Scientist: What surface does this minibinder cover?

Colleague: It covers an exposed strand and the neighbouring helices of an archaeal ArsR family transcriptional regulator. All structures and binding effects discussed here are computed, not measured.

Scientist: The target sequence is: MPEDDRSIEEILDTIGDQHARRVLAAVSREPKSAKELSEECDLSLPTVYRRIEMLEEYNLISDRTLVAEDGNHYKVFESNFESTVISLEDDQYQVRIYRTENLPDRFSQLWDELGAE

The 72-residue binder starts as: MSKKEKKKLEKRLKKYQKILIKDAKKEWKKKGGKKIIRIYLIALPDIGKFARFTIPIDENGNVLKATYSVLN

The predicted pose of the binder on its target:
Amino acid sequence: MPEDDRSIEEILDTIGDQHARRVLAAVSREPKSAKELSEECDLSLPTVYRRIEMLEEYNLISDRTLVAEDGNHYKVFESNFESTVISLEDDQYQVRIYRTENLPDRFSQLWDELGAE
Amino acid sequence: MSKKEKKKLEKRLKKYQKILIKDAKKEWKKKGGKKIIRIYLIALPDIGKFARFTIPIDENGNVLKATYSVLN
Repeated sequence: MPEDDRSIEEILDTIGDQHARRVLAAVSREPKSAKELSEECDLSLPTVYRRIEMLEEYNLISDRTLVAEDGNHYKVFESNFESTVISLEDDQYQVRIYRTENLPDRFSQLWDELGAE
Repeated sequence: MSKKEKKKLEKRLKKYQKILIKDAKKEWKKKGGKKIIRIYLIALPDIGKFARFTIPIDENGNVLKATYSVLN
């Protein structure tokens, strides 16, 4: 289901946040726990959780539970974000957010060309 | 990041820019030939960063100064 205009503006504010971008970029490489994100991004654990919460609210990140070798359960987070495109026309802007799970056919070919490696 | 890795990334970004210029021109035509600025924020998962591409097109369809940079 597409977001309304208010959700798009809030998503842009989230992506405009440097810490949220760093978290999102780190999980784009591979799924990571909050502790791994805290270490990689050099952010406190509360800051990481706050940014995870922001990203989860707009479905830009998701979680799943894994079982460690010692049998303990822990969460890892995965990126659902692909790109943002902003068009400035006269004095107005339009924004599109593309998520990994539902890229339109037109953009699938473009992103395949960009990611061909 | 080594010199070799930076050179490889720059070549990759230039390739992206060419592809995105084509996409921006398609949007320019779709919008009836009005001047437009297309800004693409693209994840680079392999290096854990984002790249921003800015592609301005005037009312005649000319791509003005297109730029890119790596963020974070």

Call the best design so far the reference, with each step mutating that binder. What does R38V/N72W do, in its first strand and at its C-terminus?

Colleague: It is predicted to weaken binding. Neither this variant nor the start can be placed reliably on the target, so contacts offer no explanation.

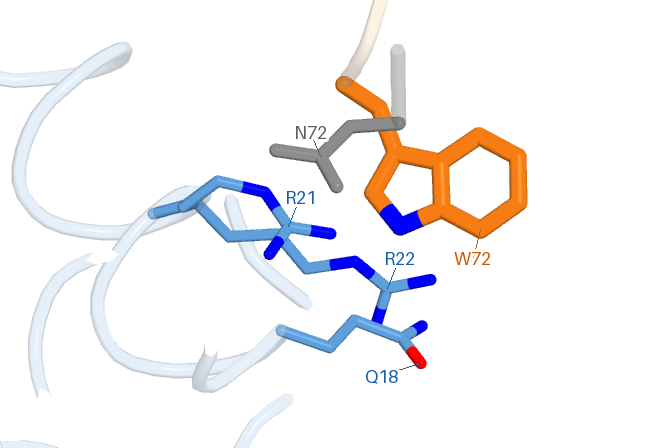
N72W near target Q18, R21 and R22, with the old side chain gray, the new one orange and target residues blue. Each close-up shows one of several predicted models, with close polar atoms joined by dashes; the text follows the consensus of the predictions, so the two can differ.

Scientist: What about R38F/K49I, in the first and second strands?

Colleague: The predicted effect is negative. Trading these positive charges for hydrophobic side chains leaves the binding mode unresolved.

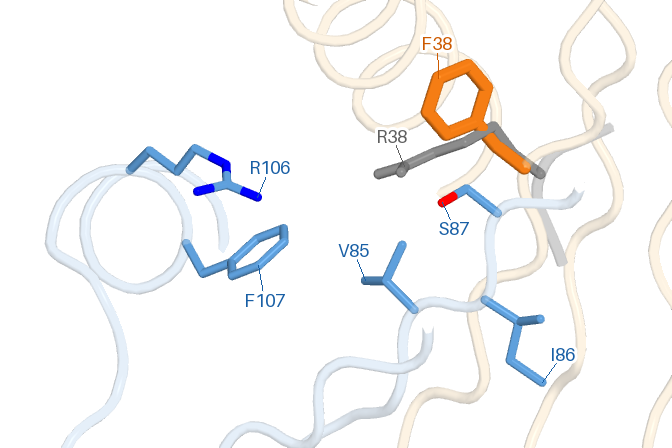
R38F with target V85, I86, S87, R106 and F107.

Scientist: And L41E/P45W, in the first strand and the following loop?

Colleague: The modelled interaction gets weaker. The strand gains a charge and the loop loses a rigid proline, but without a dependable pose I cannot blame either.

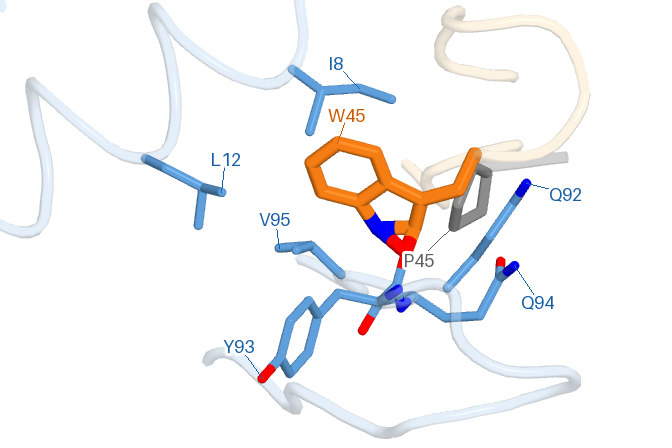
P45W near target I8, L12 and Y93, with the old binder laid onto the new pose.

Scientist: How does I36T/I42V fare, within the first strand?

Colleague: It is predicted to destabilize the complex, so the start remains the reference. Both mutations reduce hydrophobic bulk, but the placement is still too uncertain to interpret.

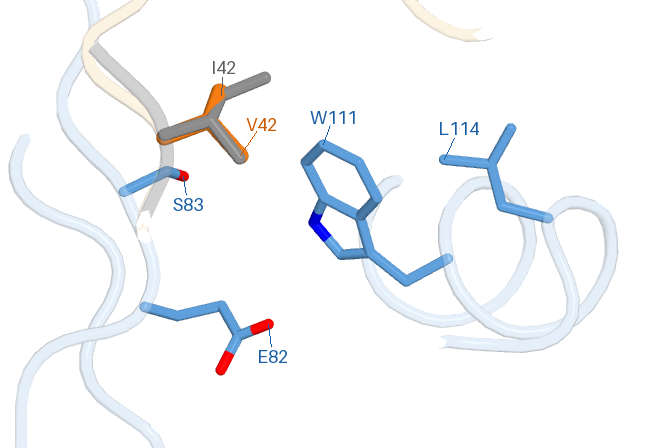
I42V with target E82, S83, W111 and L114.

Scientist: What about Y16N/L41I, in the first helix and first strand?

Colleague: It is predicted to strengthen binding greatly and becomes the reference. The binder now has a well-defined pose: its N16 rests against target L114, and its I41 backbone hydrogen-bonds to that of target T84. Isoleucine branches at its beta carbon, which favors an extended backbone and may help the strands pair. Removing the bulky tyrosine could also help, and this step cannot separate the two.

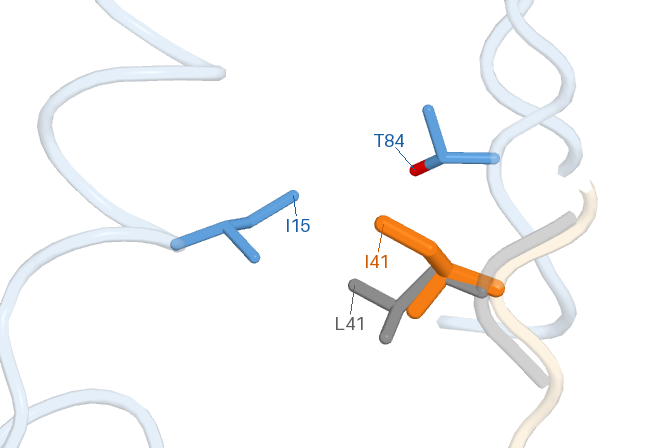
L41I with target I15 and T84.

Scientist: What follows from R38H/K49L, one in each of those strands?

Colleague: The predicted effect is negative. Binder R38 both hydrogen-bonds to target S87 and lies against it, whereas histidine keeps only the bond. Binder position 49 just grazes target A25 either way, so the lost packing is the likelier cause.

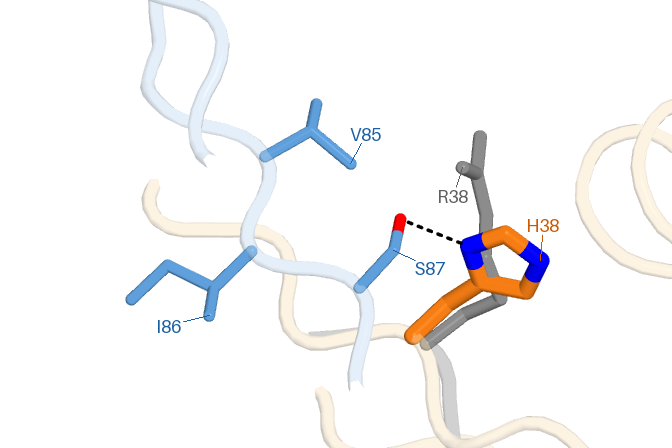
R38H with target V85, I86 and S87.

Scientist: And I42L/F50R, in the same strands?

Colleague: The modelled interaction gets much weaker, and the pose becomes uncertain. In the reference, binder I42 meets target W111, while binder F50 covers target L24, A25 and F81. A charged arginine probably suits that nonpolar patch poorly, though leucine's different shape may also matter.

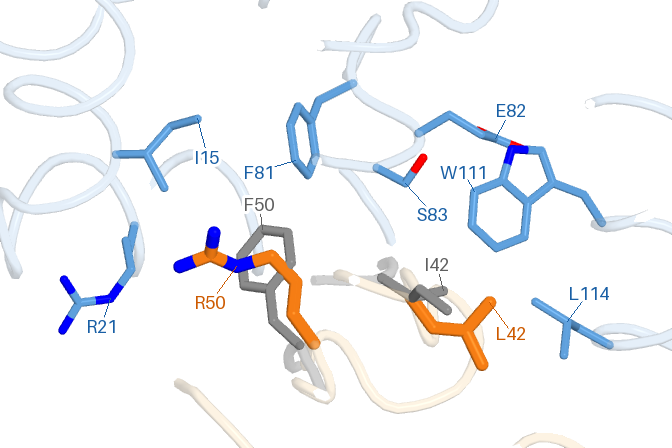
I42L/F50R laid onto the earlier design's pose, near target R21, F81 and W111.

Scientist: What does I41L/F50W do, restoring leucine and enlarging the ring?

Colleague: It is predicted to destabilize the complex severely. No reliable placement remains to support binder position 41 pairing with target T84, or the ring sitting on target L24, A25 and F81. Tryptophan may be too large, or losing beta branching may unsettle the strand.

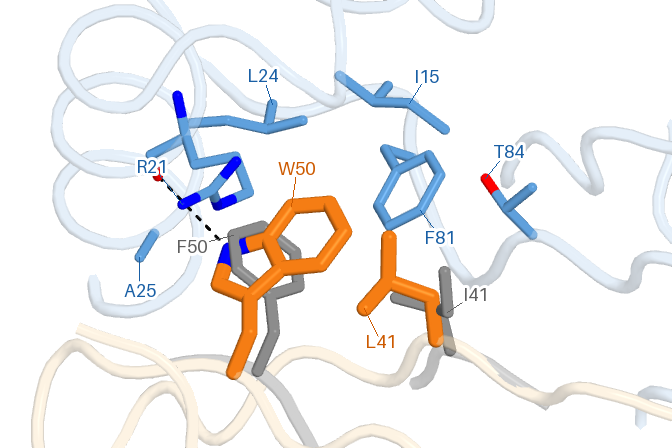
I41L/F50W with target L24, A25, F81 and T84.

Scientist: How about D23I/I39K, in the helix and first strand?

Colleague: The predicted effect is strongly negative, with no trustworthy pose. Binder D23 in the reference forms a salt bridge with target R106 and leans on L110, while binder I39 pairs through its backbone with target I86. Isoleucine cannot make that bridge, and lysine favors strands less, so either could contribute.

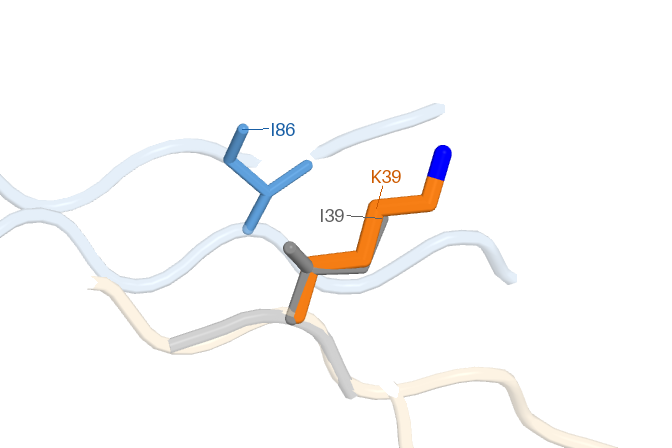
I39K beside target I86, with the variant laid onto the earlier design's pose.

Scientist: And I19A/I36T, also in the helix and first strand?

Colleague: It is predicted to weaken binding sharply, leaving the placement unclear. Binder I19 normally nestles against target E113 and L114, which alanine may be too short to reach. Binder I36 only brushes target S87, L88 and E89, but its mutation cannot be excluded as a cause.

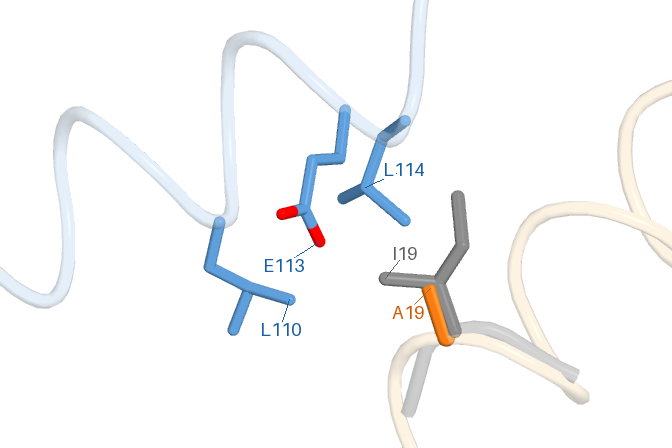
I19A with target L110, E113 and L114.

Scientist: What happens with D23K/I47A, in the helix and the loop between the strands?

Colleague: The modelled interaction gets weaker. Lysine loses the bridge to target R106 and the contact with L110, and binder I19 also comes away from target L114. Binder position 47 stays marginally in touch with target R29, so charge reversal near R106 seems the better explanation.

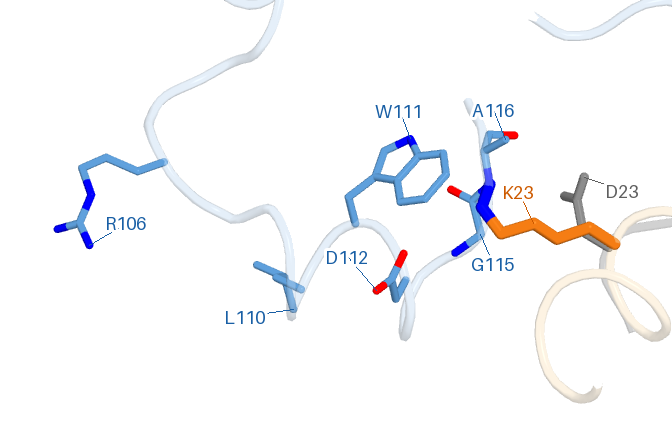
D23K with target R106, L110 and W111.

Scientist: What about D23E/R38I, a longer acid in the helix and a branched side chain in the strand?

Colleague: This is predicted to destabilize the complex greatly, and the binder loses its defined position. Glutamate keeps the charge but may fit poorly between target R106 and L110. Isoleucine also lacks arginine's side-chain donors for target S87, so the cause is ambiguous.

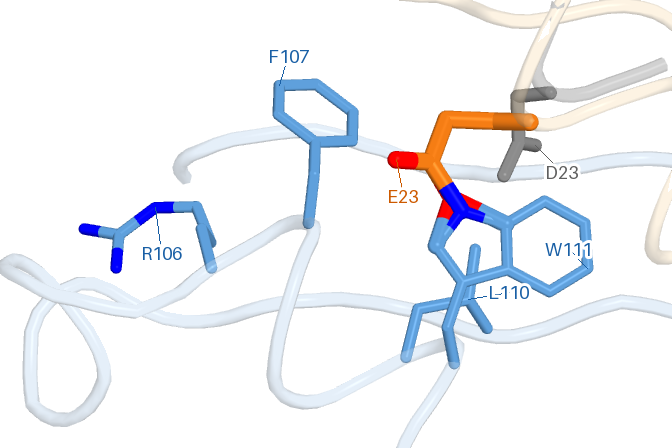
D23E with target R106, F107, L110 and W111.

Scientist: And K35R/A43L, at opposite ends of the first strand?

Colleague: The predicted effect is positive, and both mutations enter the reference. Binder L43 keeps alanine's backbone hydrogen bond to target E82 and now reaches A25, S28 and F81, plausibly filling space that a methyl group leaves open. Binder R35, in the preceding loop, only skims target L88, as lysine does, along with E89 and D90. The contacts point to leucine, although it is not tested alone.

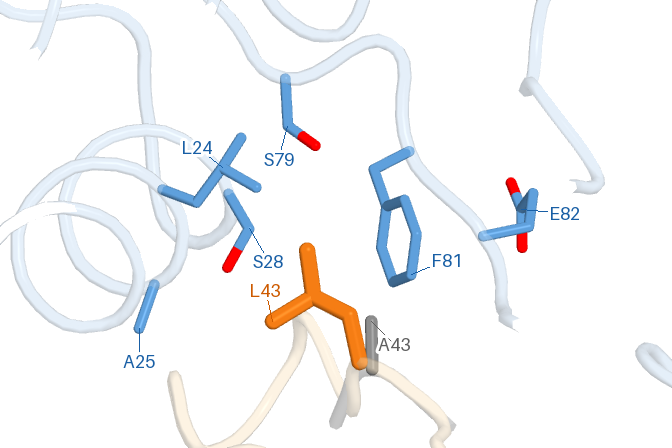
A43L with target A25, S28, F81 and E82.

Scientist: What does R35P/I41V do, in that loop and strand?

Colleague: Predicted binding is about unchanged, and the reference stays. Proline still makes glancing contact with target L88 and E89, while valine preserves the backbone bond to target T84. Valine is also beta-branched, which fits the idea that binder position 41 supports strand geometry.

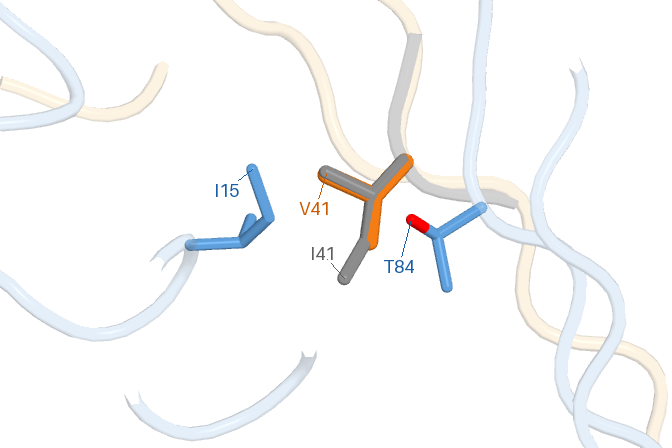
I41V with target I15 and T84.

Scientist: How does Y40F/I41H fare, at adjacent strand positions?

Colleague: It is predicted to weaken binding drastically, with no dependable pose. In the reference, binder Y40 lies on target V85, next to the pairing between binder I41 and target T84. Phenylalanine keeps the ring while histidine gives up beta branching, so I suspect I41H, though the missing hydroxyl could matter.

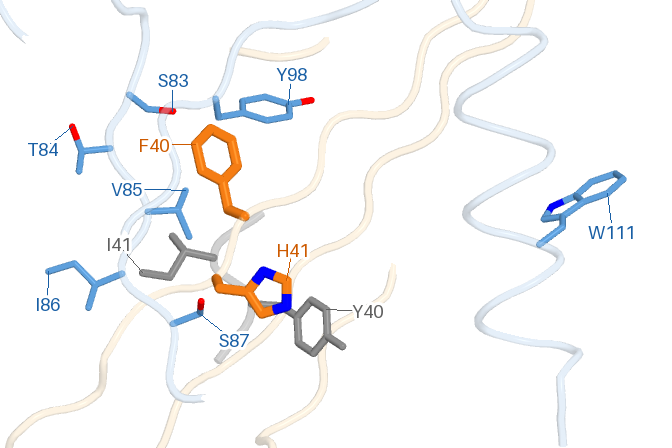
Y40F/I41H with target S83, T84, V85 and Y98.

Scientist: And K15R/K49A, in the helix and second strand?

Colleague: The modelled interaction gets stronger, making this the reference. Binder K15 hardly reaches target A116 and E117, but arginine hydrogen-bonds to the backbones of target E113 and A116 and rests against A116. Its broad guanidinium group probably suits the exposed carbonyls at this helix end. Binder position 49 remains peripheral at target A25, though its share is not isolated.

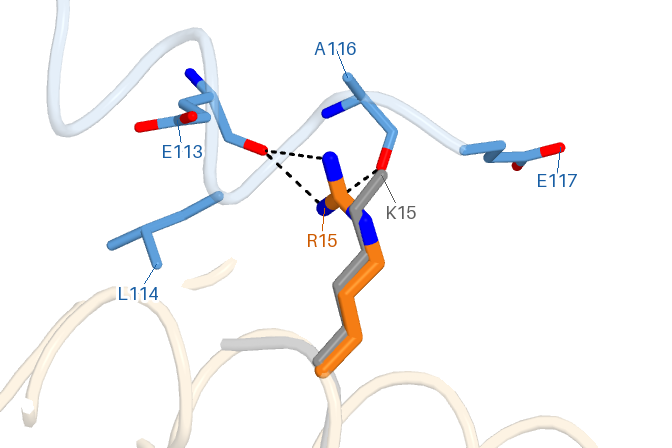
K15R with target E113, L114, A116 and E117.

Scientist: What about D23I/I36N, in the helix and first strand?

Colleague: The predicted effect is large and negative. Binder I23 still touches target L110 but loses the salt bridge to R106, and binder L20 slips off L110. Binder I36 sits against target S87 and E89 in this reference, whereas asparagine only grazes L88 and E89. Lost charge pairing and looser packing may both contribute.

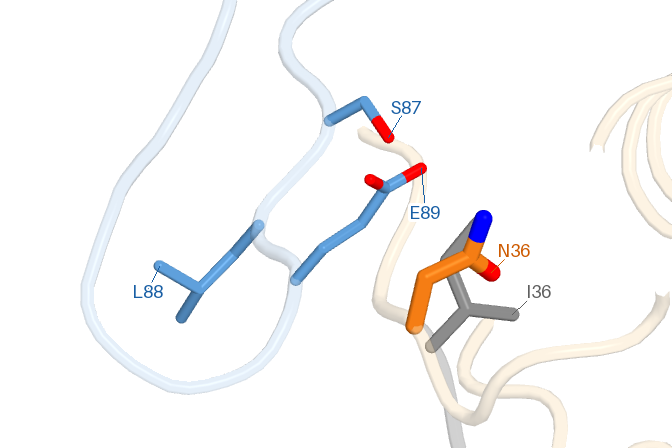
I36N with target S87, L88 and E89.

Scientist: And Y40Q/F50N, replacing a ring in each strand with an amide?

Colleague: It is predicted to destabilize the complex substantially. Binder Q40 keeps contact with target V85 and adds a hydrogen bond to S83. However, binder F50's packing against target R21, L24 and F81 gives way to faint contact with R21, A25 and F81. The helix contacts shift too: binder R15 bonds to target Q109 instead of E113 and A116, and binder K11 and R12 replace N16 at target L114. The new contacts apparently cannot offset the losses.

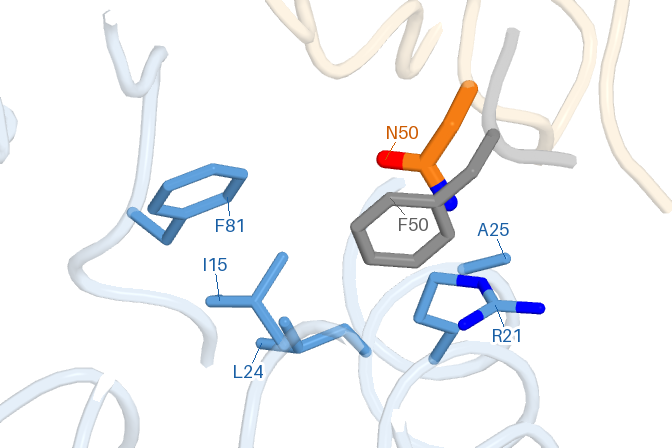
F50N with target R21, L24, A25 and F81.

Scientist: Which design comes out best overall?

Colleague: The one carrying K15R/Y16N/K35R/L41I/A43L/K49A, which has a confidently modelled interface and is predicted to bind far better than the start.

Its sequence is: MSKKEKKKLEKRLKRNQKILIKDAKKEWKKKGGKRIIRIYIILLPDIGAFARFTIPIDENGNVLKATYSVLN

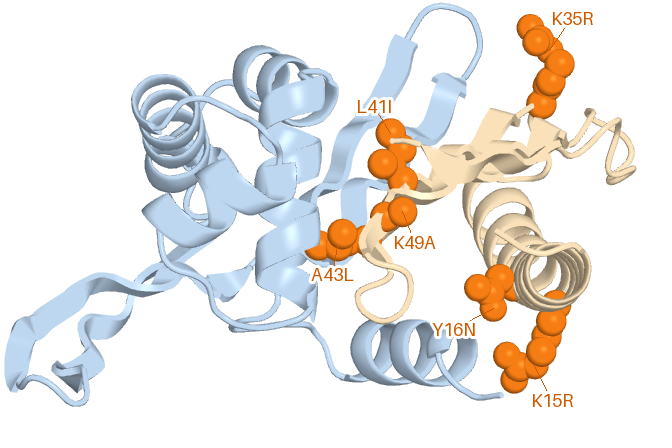
The whole final complex, with the target pale blue, the binder pale orange and side chains that differ from the start as orange spheres.

Scientist: So what does this target want from a binder?

Colleague: The predictions favor a paired strand with packing on either side. Binder I37, I39, I41 and L43 make backbone hydrogen bonds with target L88, I86, T84 and E82, respectively. Beta-branched isoleucine or valine appears to suit binder position 41. Along that strand, binder I36 and R38 meet target S87, Y40 meets target V85, and I42 meets target W111.

On one side, binder L43 and F50 supply hydrophobic bulk around target F81. On the other, binder N16, I19 and L20 cover target L114, an aspartate at binder position 23 pairs with target R106, and an arginine at position 15 reaches the target's backbone at the helix end.

Because the mutations come in pairs, these individual preferences are inferences. Within that limit, the predictions favor keeping binder D23, R38 and F50, and avoiding alanine at 19, polar residues at 36, lysine at 39 and any loss of beta branching at 41.